The starting design is a nanobody modelled against an HPt domain-containing protein from Rhodoblastus, with CDR2 lying along a target loop and CDR3 resting against helical surface.

Target sequence: MSLAHDEQNRSAPSCPIDLVHLSRQTMGDRALEHEVLALFERQASHIGGKLTTLETGADHVVRADLAHKLKGSARAVGAFAVAKAAENYEHSARAGLMRAMDSRQLQEALAEALGALRELNG

Starting nanobody: QVQLVESGGGLVQAGGSLRLSCTASGYTFSRYSLAWYRQAPGKERELVAAITTRGYTNYADSVKGRFTISRDNTKNTVSLQMDSLKPEDTAVYYCNAFRFNPETGRATEFWGQGTQVTVSS

This is the structural model for those sequences.
């Protein structure tokens, strides 16, 4: 892996957590940033898990409320891709019309964000 | 004992470039999230760029497209390439390394002493 020299000529992937946003929200307090990220990791893992285990006939209001909660938590920490996917999921669930694409997009966004968070936790 | 040492600052004309470097002595950066912050006189310190252990990056909007953060774990170095510099980029730039160890529940953070960047019009 020759990653040391590639920084000049290709964009590194953007972090799924907007760390500049988080730094502003916490006034640069790194310990507080970590606490906020840890809380989000737990909430996002929990909600993501519940959404994958709900049966097809599960109450669409429950799905929408879980997605709504995830959306708010994601916006707070700067996980904006998760927030957008959760918003789309929420809208589809409240309309009573879930599509495989809505679920797939949310799970992909969650996987990227949670993977980045686990790197930060070391 | 870990120390962070910045280098590469100086005086440059607007439109010019500088490359900042920050090196750790004694231990490895590989488990650390790395960042560059800056502080201009009379202003709060702000995050300029960050890079995770896997190489994911974020930038302040004011520097996107002009600054590039990178890391070289074999040399224990994080760098900030600063192109198209503006007088507004004038500040002391600080290197930061941060890690939370979930096994011990402890956060570890190191700061450099800072390097001055001055961009003249």
């Amino acid at each position: 892996m020759s990653l040391a020299h590639d920084e000049q000529n290709r964009s590194a992937p953007s972090c799924p957590i907007d760390l500049v946003h988080l730094s502003r929200q916490t006034m640069g307090d790194r310990a507080l940033e970590h606490e906020v990220l840890a809380l989000f990791e737990r909430q996002a893992s929990h909600i993501g898990g519940k959404l994958t285990t709900l049966e097809t006939g599960a109450d669409h209001v429950v799905r929408a409320d879980l997605a709504h909660k995830l959306k708010g938590s994601a916006r707070a920490v700067g996980a904006f891709a998760v927030a957008k996917a959760a918003e789309n999921y929420e809208h589809s669930a409240r309309a009573g019309l879930m599509r495989a694409m809505d679920s797939r997009q949310l799970q992909e966004a969650l996987a990227e964000a949670l993977g980045a968070l686990r790197e930060l936790n070391g | 004992q870990v120390q962070l040492v910045e280098s590469g600052g100086g005086l440059v004309q607007a439109g010019g470039s500088l490359r900042l470097s920050c090196t750790a002595s004694g231990y490895t950066f590989s488990r650390y999230s790395l960042a560059w912050y800056r502080q201009a006189p009379g202003k709060e310190r702000e995050l300029v760029a960050a890079i995770t252990t896997r190489g994911y990056t974020n930038y302040a909007d004011s520097v996107k497209g002009r600054f590039t953060i990178s890391r070289d774990n074999t040399k224990n170095t994080v760098s900030l390439q600063m192109d198209s510099l503006k007088p507004e980029d004038t500040a002391v730039y600080y290197c930061n390394a941060f890690r939370f160890n979930p096994e011990t529940g402890r956060a570890t953070e190191f700061w450099g002493q800072g390097t001055q960047v001055t961009v003249s019009s």

Numbering is sequential along each chain, rather than by an antibody scheme. In CDR2, Thr57 pairs its backbone with target Pro13 and Cys15, Asn58 hydrogen-bonds to the backbone of target Leu19, and Thr52 and Arg54 engage target Glu119. In CDR3, Asn96, Phe98 and Glu109 surround target Arg30, while Phe100 meets target His34. Framework Leu47 covers target Leu19, Val20 and Ser23.

All structures and outcomes here come from computation, not from binding measurements. Each mutant is built from the running best, initially the starting nanobody, and compared with it.

## Mutant 1

What does p.Tyr56Asn + p.Asn58Trp + p.Asn96Met do? It is predicted to weaken binding, and no reliable pose emerges. The mutations remove the ring lying along target Pro13 to Pro16 and the amides bonding to target Leu19 and Arg30. Any of these losses could matter.

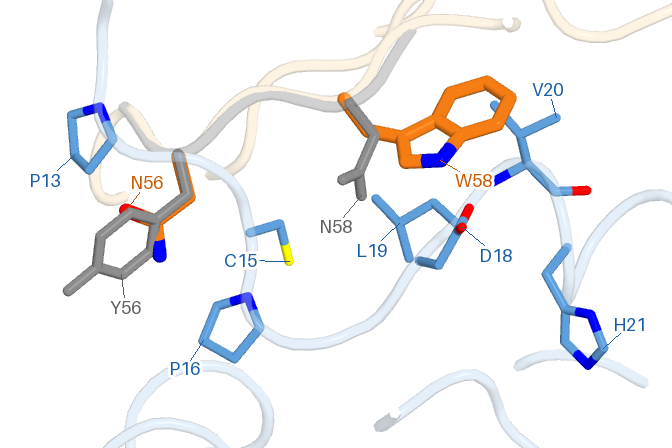
The p.Tyr56Asn + p.Asn58Trp mutations are overlaid on the earlier pose, with old side chains gray, new ones orange and target residues, including Pro13, Cys15 and Leu19, blue. Dashes in these pictures mark polar contacts in a single prediction; the text counts only contacts that most of the models share.

## Mutant 2

How does p.Tyr59Trp + p.Pro102Ala fare? This mutant is predicted to bind worse, with its placement uncertain. Tyr59 in CDR2 and Pro102 in CDR3 only graze target Val20 and Asn121, respectively, so their contacts do not explain the result.

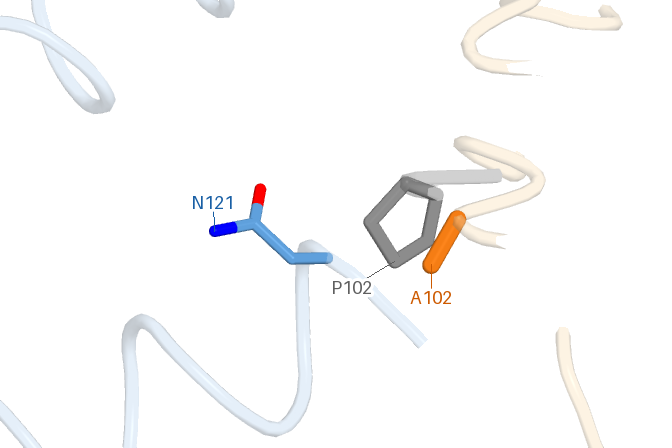
The p.Pro102Ala mutation is overlaid on the earlier pose beside target Asn121.

## Mutant 3

What follows from p.Thr52Asn + p.Thr57Ala + p.Asn58Leu, all in CDR2? Binding is predicted to weaken, and the docking becomes unreliable. Leucine cannot reproduce Asn58's side-chain hydrogen bond to target Leu19, and the longer asparagine may fit poorly where Thr52 bonds to target Glu119.

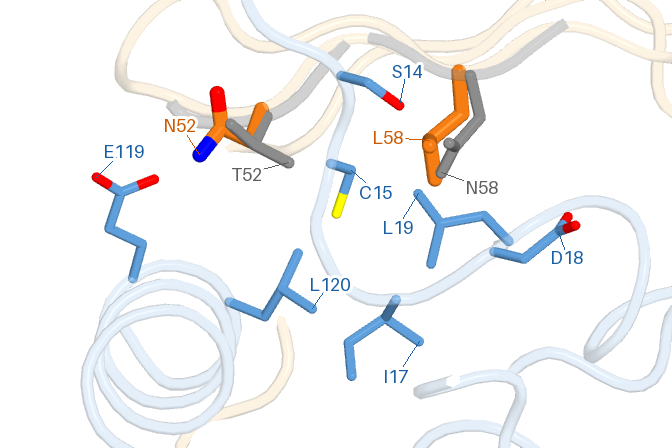
An overlay on the earlier pose shows p.Thr52Asn + p.Asn58Leu near target Leu19, Glu119 and Leu120.

## Mutant 4

How does CDR2 respond to p.Tyr56Lys + p.Tyr59Ile? The nanobody is predicted to bind worse and has no dependable pose. Charged, flexible lysine may be a poor replacement for a ring against the target's proline-rich loop, though position 59 could also contribute.

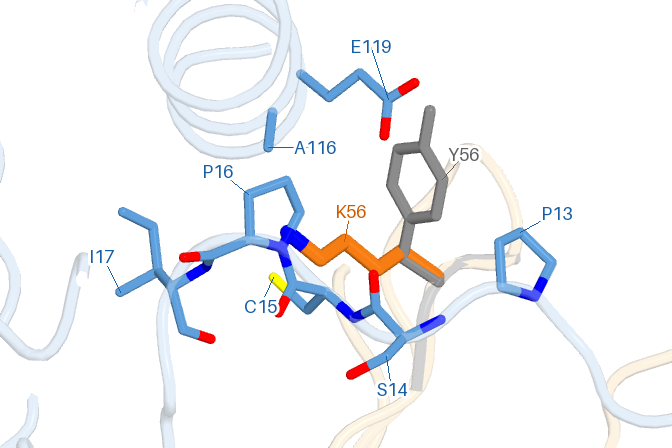
An overlay on the earlier pose places p.Tyr56Lys beside target Pro13, Cys15 and Pro16.

## Mutant 5

What is the effect of p.Gly105Arg + p.Arg106Ser in CDR3? The pair is predicted to strengthen binding and becomes the running best. Neither position touches the target consistently, before or after. Elsewhere, Thr52 settles against target Glu119, while Glu109 loses its salt bridge to target Arg30. These shifts offer no clear explanation.

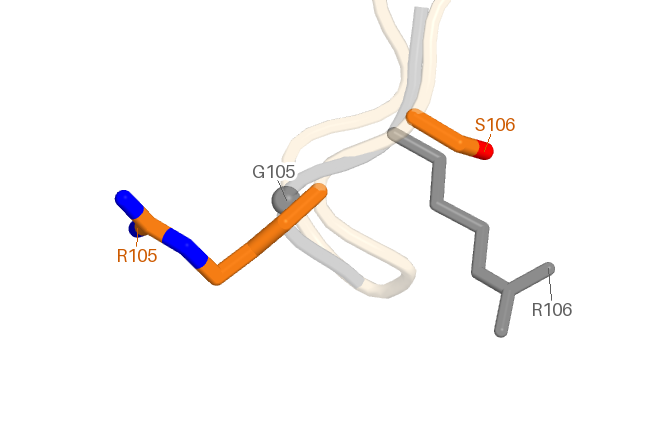
The p.Gly105Arg + p.Arg106Ser mutations appear with no target residue close enough to draw.

## Mutant 6

How does p.Asn58Leu + p.Asn96Gln compare? It is predicted to bind far worse, without a trustworthy pose. Leucine again removes the amide that bonds to target Leu19. Glutamine keeps an amide at position 96, but its extra length may spoil the bond to target Arg30.

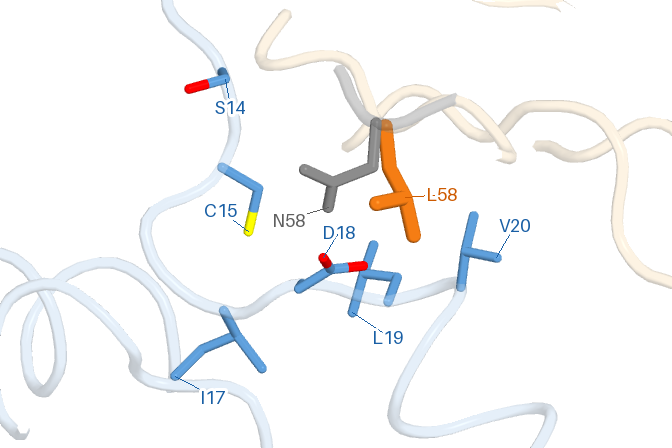
The p.Asn58Leu mutation is overlaid on the earlier pose near target Asp18 and Leu19.

## Mutant 7

What happens with p.Gly55Arg + p.Tyr56Leu in CDR2? This mutant is predicted to bind better and takes over as the running best. Arg55, like the glycine, just brushes target Ala12 and Pro13. Leu56 keeps the nonpolar contacts with target Pro13 and Cys15 but gives up Ser14 and Pro16, and Thr52 loses its packing against target Glu119. A ring at 56 is evidently dispensable, but the source of the gain is unclear.

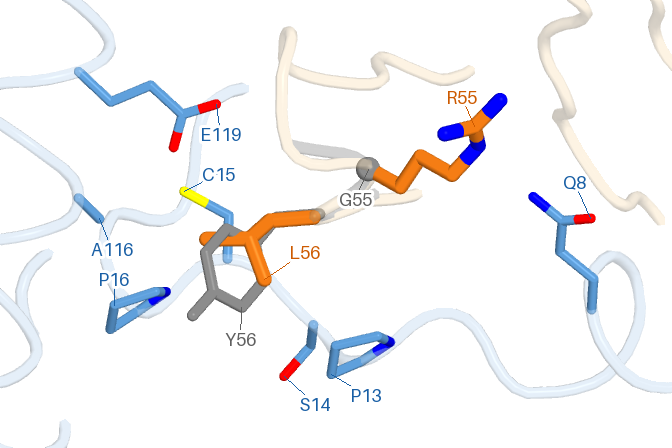
The p.Gly55Arg + p.Tyr56Leu mutations are shown near target Pro13, Cys15 and Pro16.

## Mutant 8

What comes of p.Thr53Ser + p.Leu56Val, each a carbon shorter? Binding is predicted to weaken sharply, and the pose is no longer dependable. Valine may fall short of target Pro13 and Cys15, which Leu56 reaches. Thr53 only skims target Glu119, but its replacement cannot be ruled out.

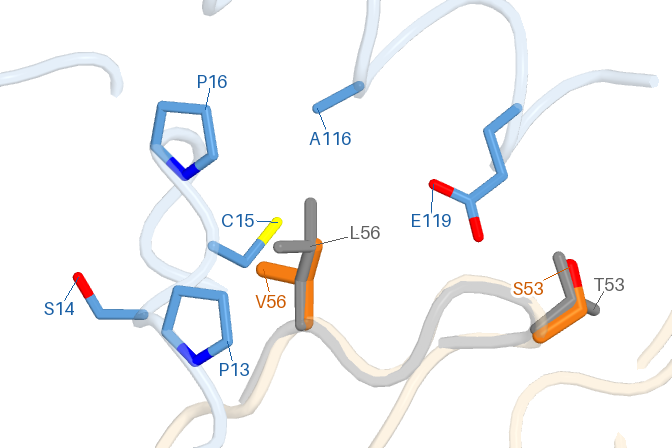
An overlay on the earlier pose shows p.Thr53Ser + p.Leu56Val near target Pro13, Cys15 and Glu119.

## Mutant 9

What does p.Phe100Tyr + p.Asn101Arg do in CDR3? Predicted binding is about the same, so the running best stays. Tyr100 keeps the ring contact with target His34 and adds a backbone hydrogen bond to target Gly122, while Pro102 leans on target Asn121. Position 101 stays out of regular contact. Added contacts need not bring a gain.

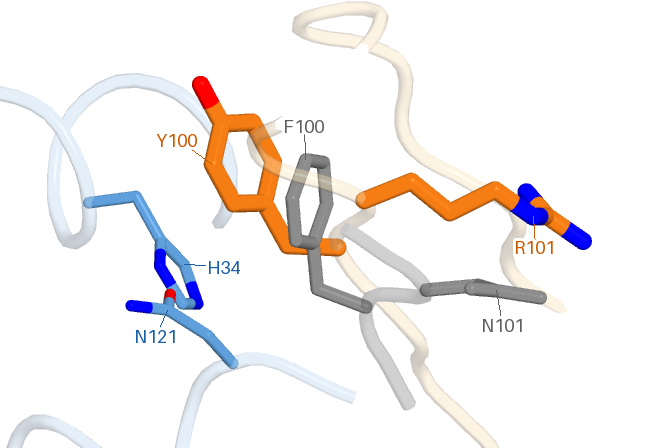
The p.Phe100Tyr + p.Asn101Arg mutations are shown with target His34 and Asn121.

## Mutant 10

How does p.Thr52Asn + p.Phe98Tyr turn out? The mutant is predicted to bind much worse and cannot be placed with confidence. Asparagine may disturb Thr52's fit against target Glu119 and Leu120, or the added hydroxyl may crowd the spot where Phe98 meets target Arg30.

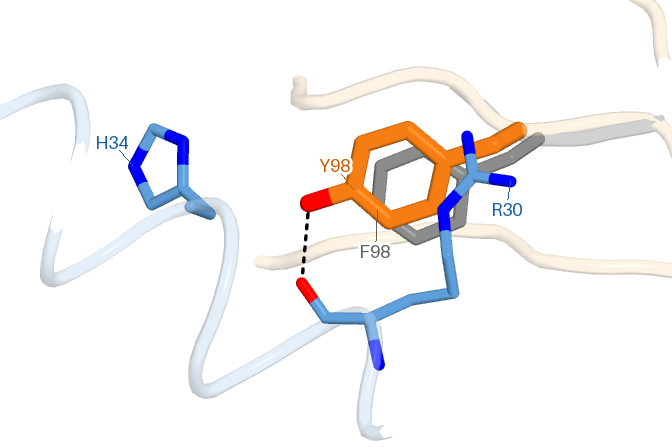
The p.Phe98Tyr mutation is shown with target Arg30 and His34.

## Mutant 11

What results from p.Asn58His + p.Pro102Ile? The pair is predicted to weaken binding greatly, leaving the docking unresolved. In the running best, Asn58 bonds to the backbone of target Cys15 and Leu19, a geometry that histidine's ring may not match. Isoleucine also replaces the rigid proline resting on target Gly122.

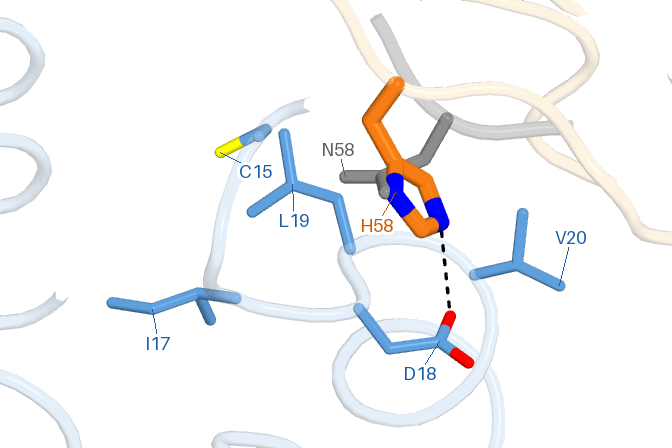
The p.Asn58His mutation is shown among target Cys15, Asp18 and Leu19.

## Mutant 12

How does p.Thr57Lys + p.Tyr59Asp in CDR2 perform? It is predicted to bind worse. Yet Lys57 keeps the backbone pairing with target Pro13 and Cys15 and adds a hydrogen bond to the backbone of target Asn9. Asp59, like the tyrosine, only grazes target Val20. The contacts leave the decline unexplained.

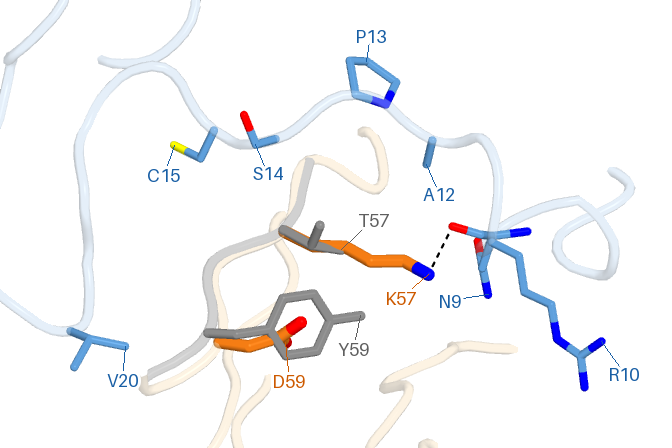
The p.Thr57Lys + p.Tyr59Asp mutations are shown with target Asn9, Pro13, Cys15 and Val20.

## Mutant 13

What about p.Thr53Arg + p.Asn58Leu + p.Glu109Gln? Much weaker binding is predicted, with no settled pose. Arginine adds bulk near target Glu119, and glutamine removes a negative charge beside target Arg30. Losing Asn58's bonds to the target backbone is again a plausible cause, though not an isolated one.

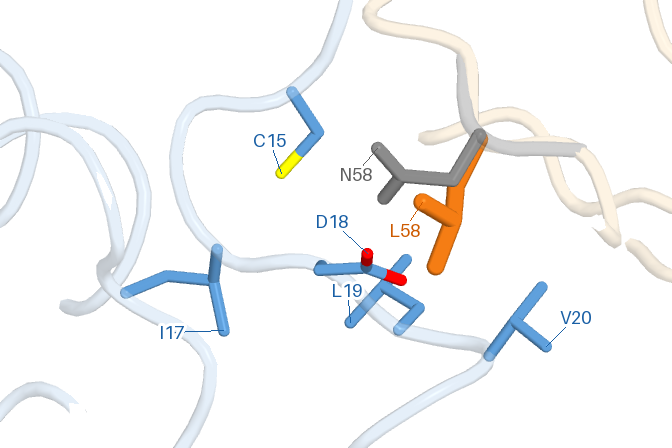
An overlay on the earlier pose places p.Asn58Leu near target Cys15, Asp18 and Leu19.

## Mutant 14

What is the outcome of p.Arg54Leu + p.Tyr59Val + p.Asn96Phe? This mutant is predicted to bind far worse, and its position is uncertain. Nonpolar side chains replace Arg54 beside acidic target Glu119 and Asn96 beside basic target Arg30, plausibly depriving both charges of polar partners.

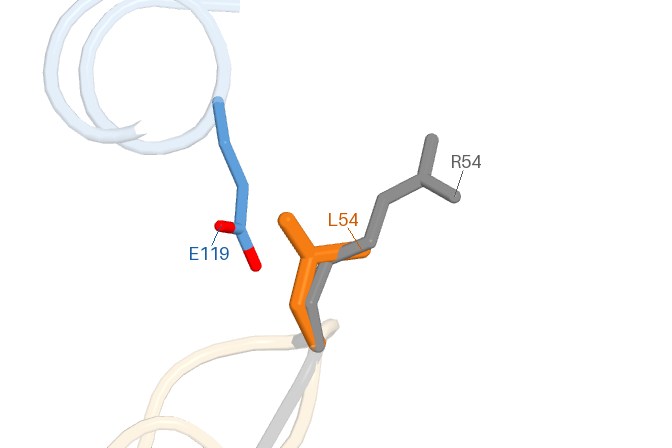
The p.Arg54Leu mutation is overlaid on the earlier pose beside target Glu119.

## Mutant 15

What does p.Phe100Tyr + p.Asn101Arg + p.Pro102Asn do in CDR3? It is predicted to strengthen binding greatly and becomes the running best.

Where Phe100 met only target His34, Tyr100 also nestles against target Glu33, Leu37, Leu120 and Asn121, hydrogen-bonding to Glu33 and pairing backbones with Leu120. Asn102 trades the proline's contact with target Gly122 for Asn121 and a hydrogen bond to His34, which Arg101 merely brushes. Framework Tyr37 gains a bond to target Arg30, and Arg105 reaches target His34, though close to the like-charged target Arg42. Asn58 loses its packing against target Leu19.

Only p.Pro102Asn separates this from mutant 9, so it makes the difference in this background, perhaps by letting the loop seat Tyr100 more fully.

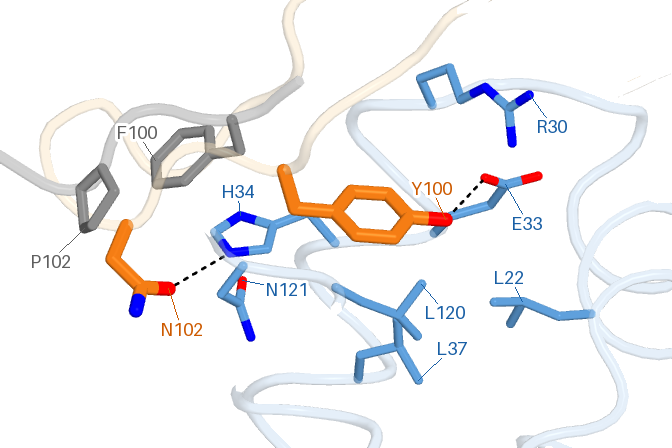
The p.Phe100Tyr + p.Pro102Asn mutations are shown with target Glu33, His34, Leu37, Leu120 and Asn121.

## Mutant 16

How does p.Ser33Asp + p.Thr53Ser compare? The nanobody is predicted to bind much worse. In the running best, Thr53 hydrogen-bonds to target Glu119, but Ser53 makes no lasting contact. Thr52 also loses target Glu119 and Cys15, and Tyr37 loses target Arg30. Position 33 in CDR1 still just skims target Leu120. Threonine's methyl may help orient CDR2, or the new negative charge may repel target Glu119.

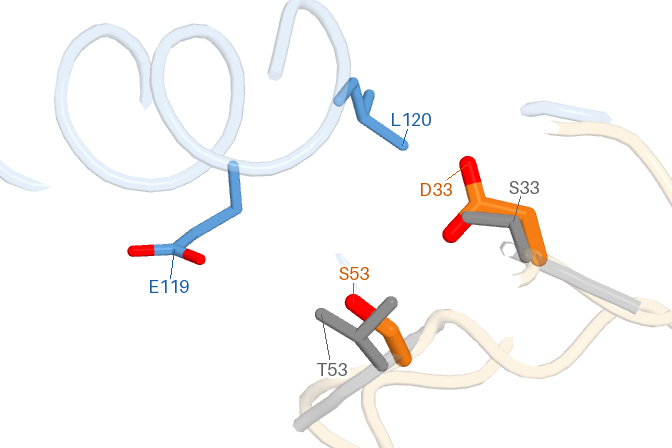
The p.Ser33Asp + p.Thr53Ser mutations are shown with target Glu119 and Leu120.

## Mutant 17

What follows from p.Thr57Gln + p.Asn58Tyr in CDR2? The pair is predicted to weaken binding severely, and no credible pose remains. Glutamine could in principle keep position 57's backbone pairing, as lysine does. Suspicion falls more on tyrosine, a bulky substitute for the amide bonding to target Cys15 and Leu19.

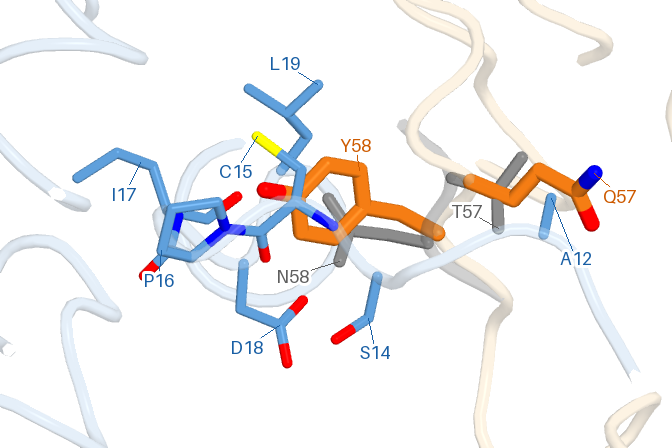
An overlay on the earlier pose shows p.Thr57Gln + p.Asn58Tyr near target Cys15, Asp18 and Leu19.

## Mutant 18

How does p.Leu56Met + p.Arg99Trp fare? It is predicted to bind far worse. Met56 keeps target Cys15 but exchanges Pro13 for Ala116, and Trp99 loses the arginine's contact with target Gly122. Tyr100 lets go of target Glu33, and Tyr37 of target Arg30, suggesting a less favorable seating that either mutation could cause.

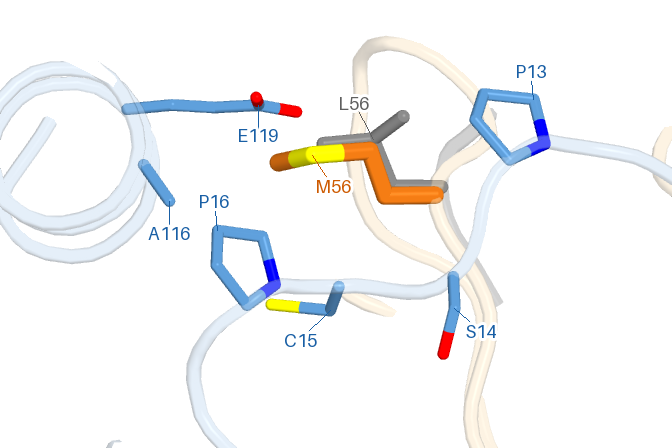
The p.Leu56Met mutation is shown with target Pro13, Cys15 and Ala116.

## The resulting design

Mutant 15 is the overall best, carrying forward the mutations of mutants 5 and 7. It has a confidently modelled interface and is predicted to bind far better than the starting nanobody.

Final nanobody: QVQLVESGGGLVQAGGSLRLSCTASGYTFSRYSLAWYRQAPGKERELVAAITTRRLTNYADSVKGRFTISRDNTKNTVSLQMDSLKPEDTAVYYCNAFRYRNETRSATEFWGQGTQVTVSS

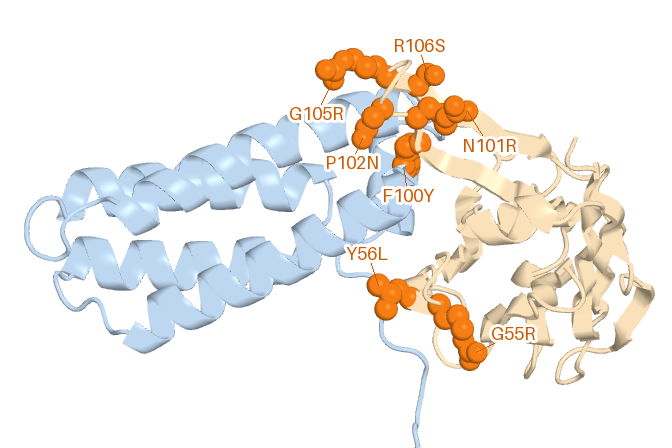
The whole final complex shows the target in pale blue and the nanobody in pale orange, with side chains that differ from the start as orange spheres.

In CDR2, the predictions favor a compact amide at 58 for the backbone of target Cys15 and Leu19, backbone pairing at 57, and leucine at 56 against target Pro13 and Cys15. Thr52, Thr53 and Arg54 supply polar partners for target Glu119, while framework Leu47 provides nonpolar cover for target Leu19 and Val20.

On the helices, they favor surrounding target Arg30 with hydrogen-bonding Tyr37 and Asn96, aromatic Phe98 and acidic Glu109, whose salt bridge is present again in the final model. Tyrosine at 100, together with asparagine at 102, suits the patch formed by target Glu33, His34, Leu37 and Leu120.

The predictions argue against nonpolar or ring-bearing replacements for Asn58, larger residues at 96, and even modest changes to Thr52 or Thr53. Because these mutations always come with others, each warning rests on a recurring pattern rather than an isolated effect.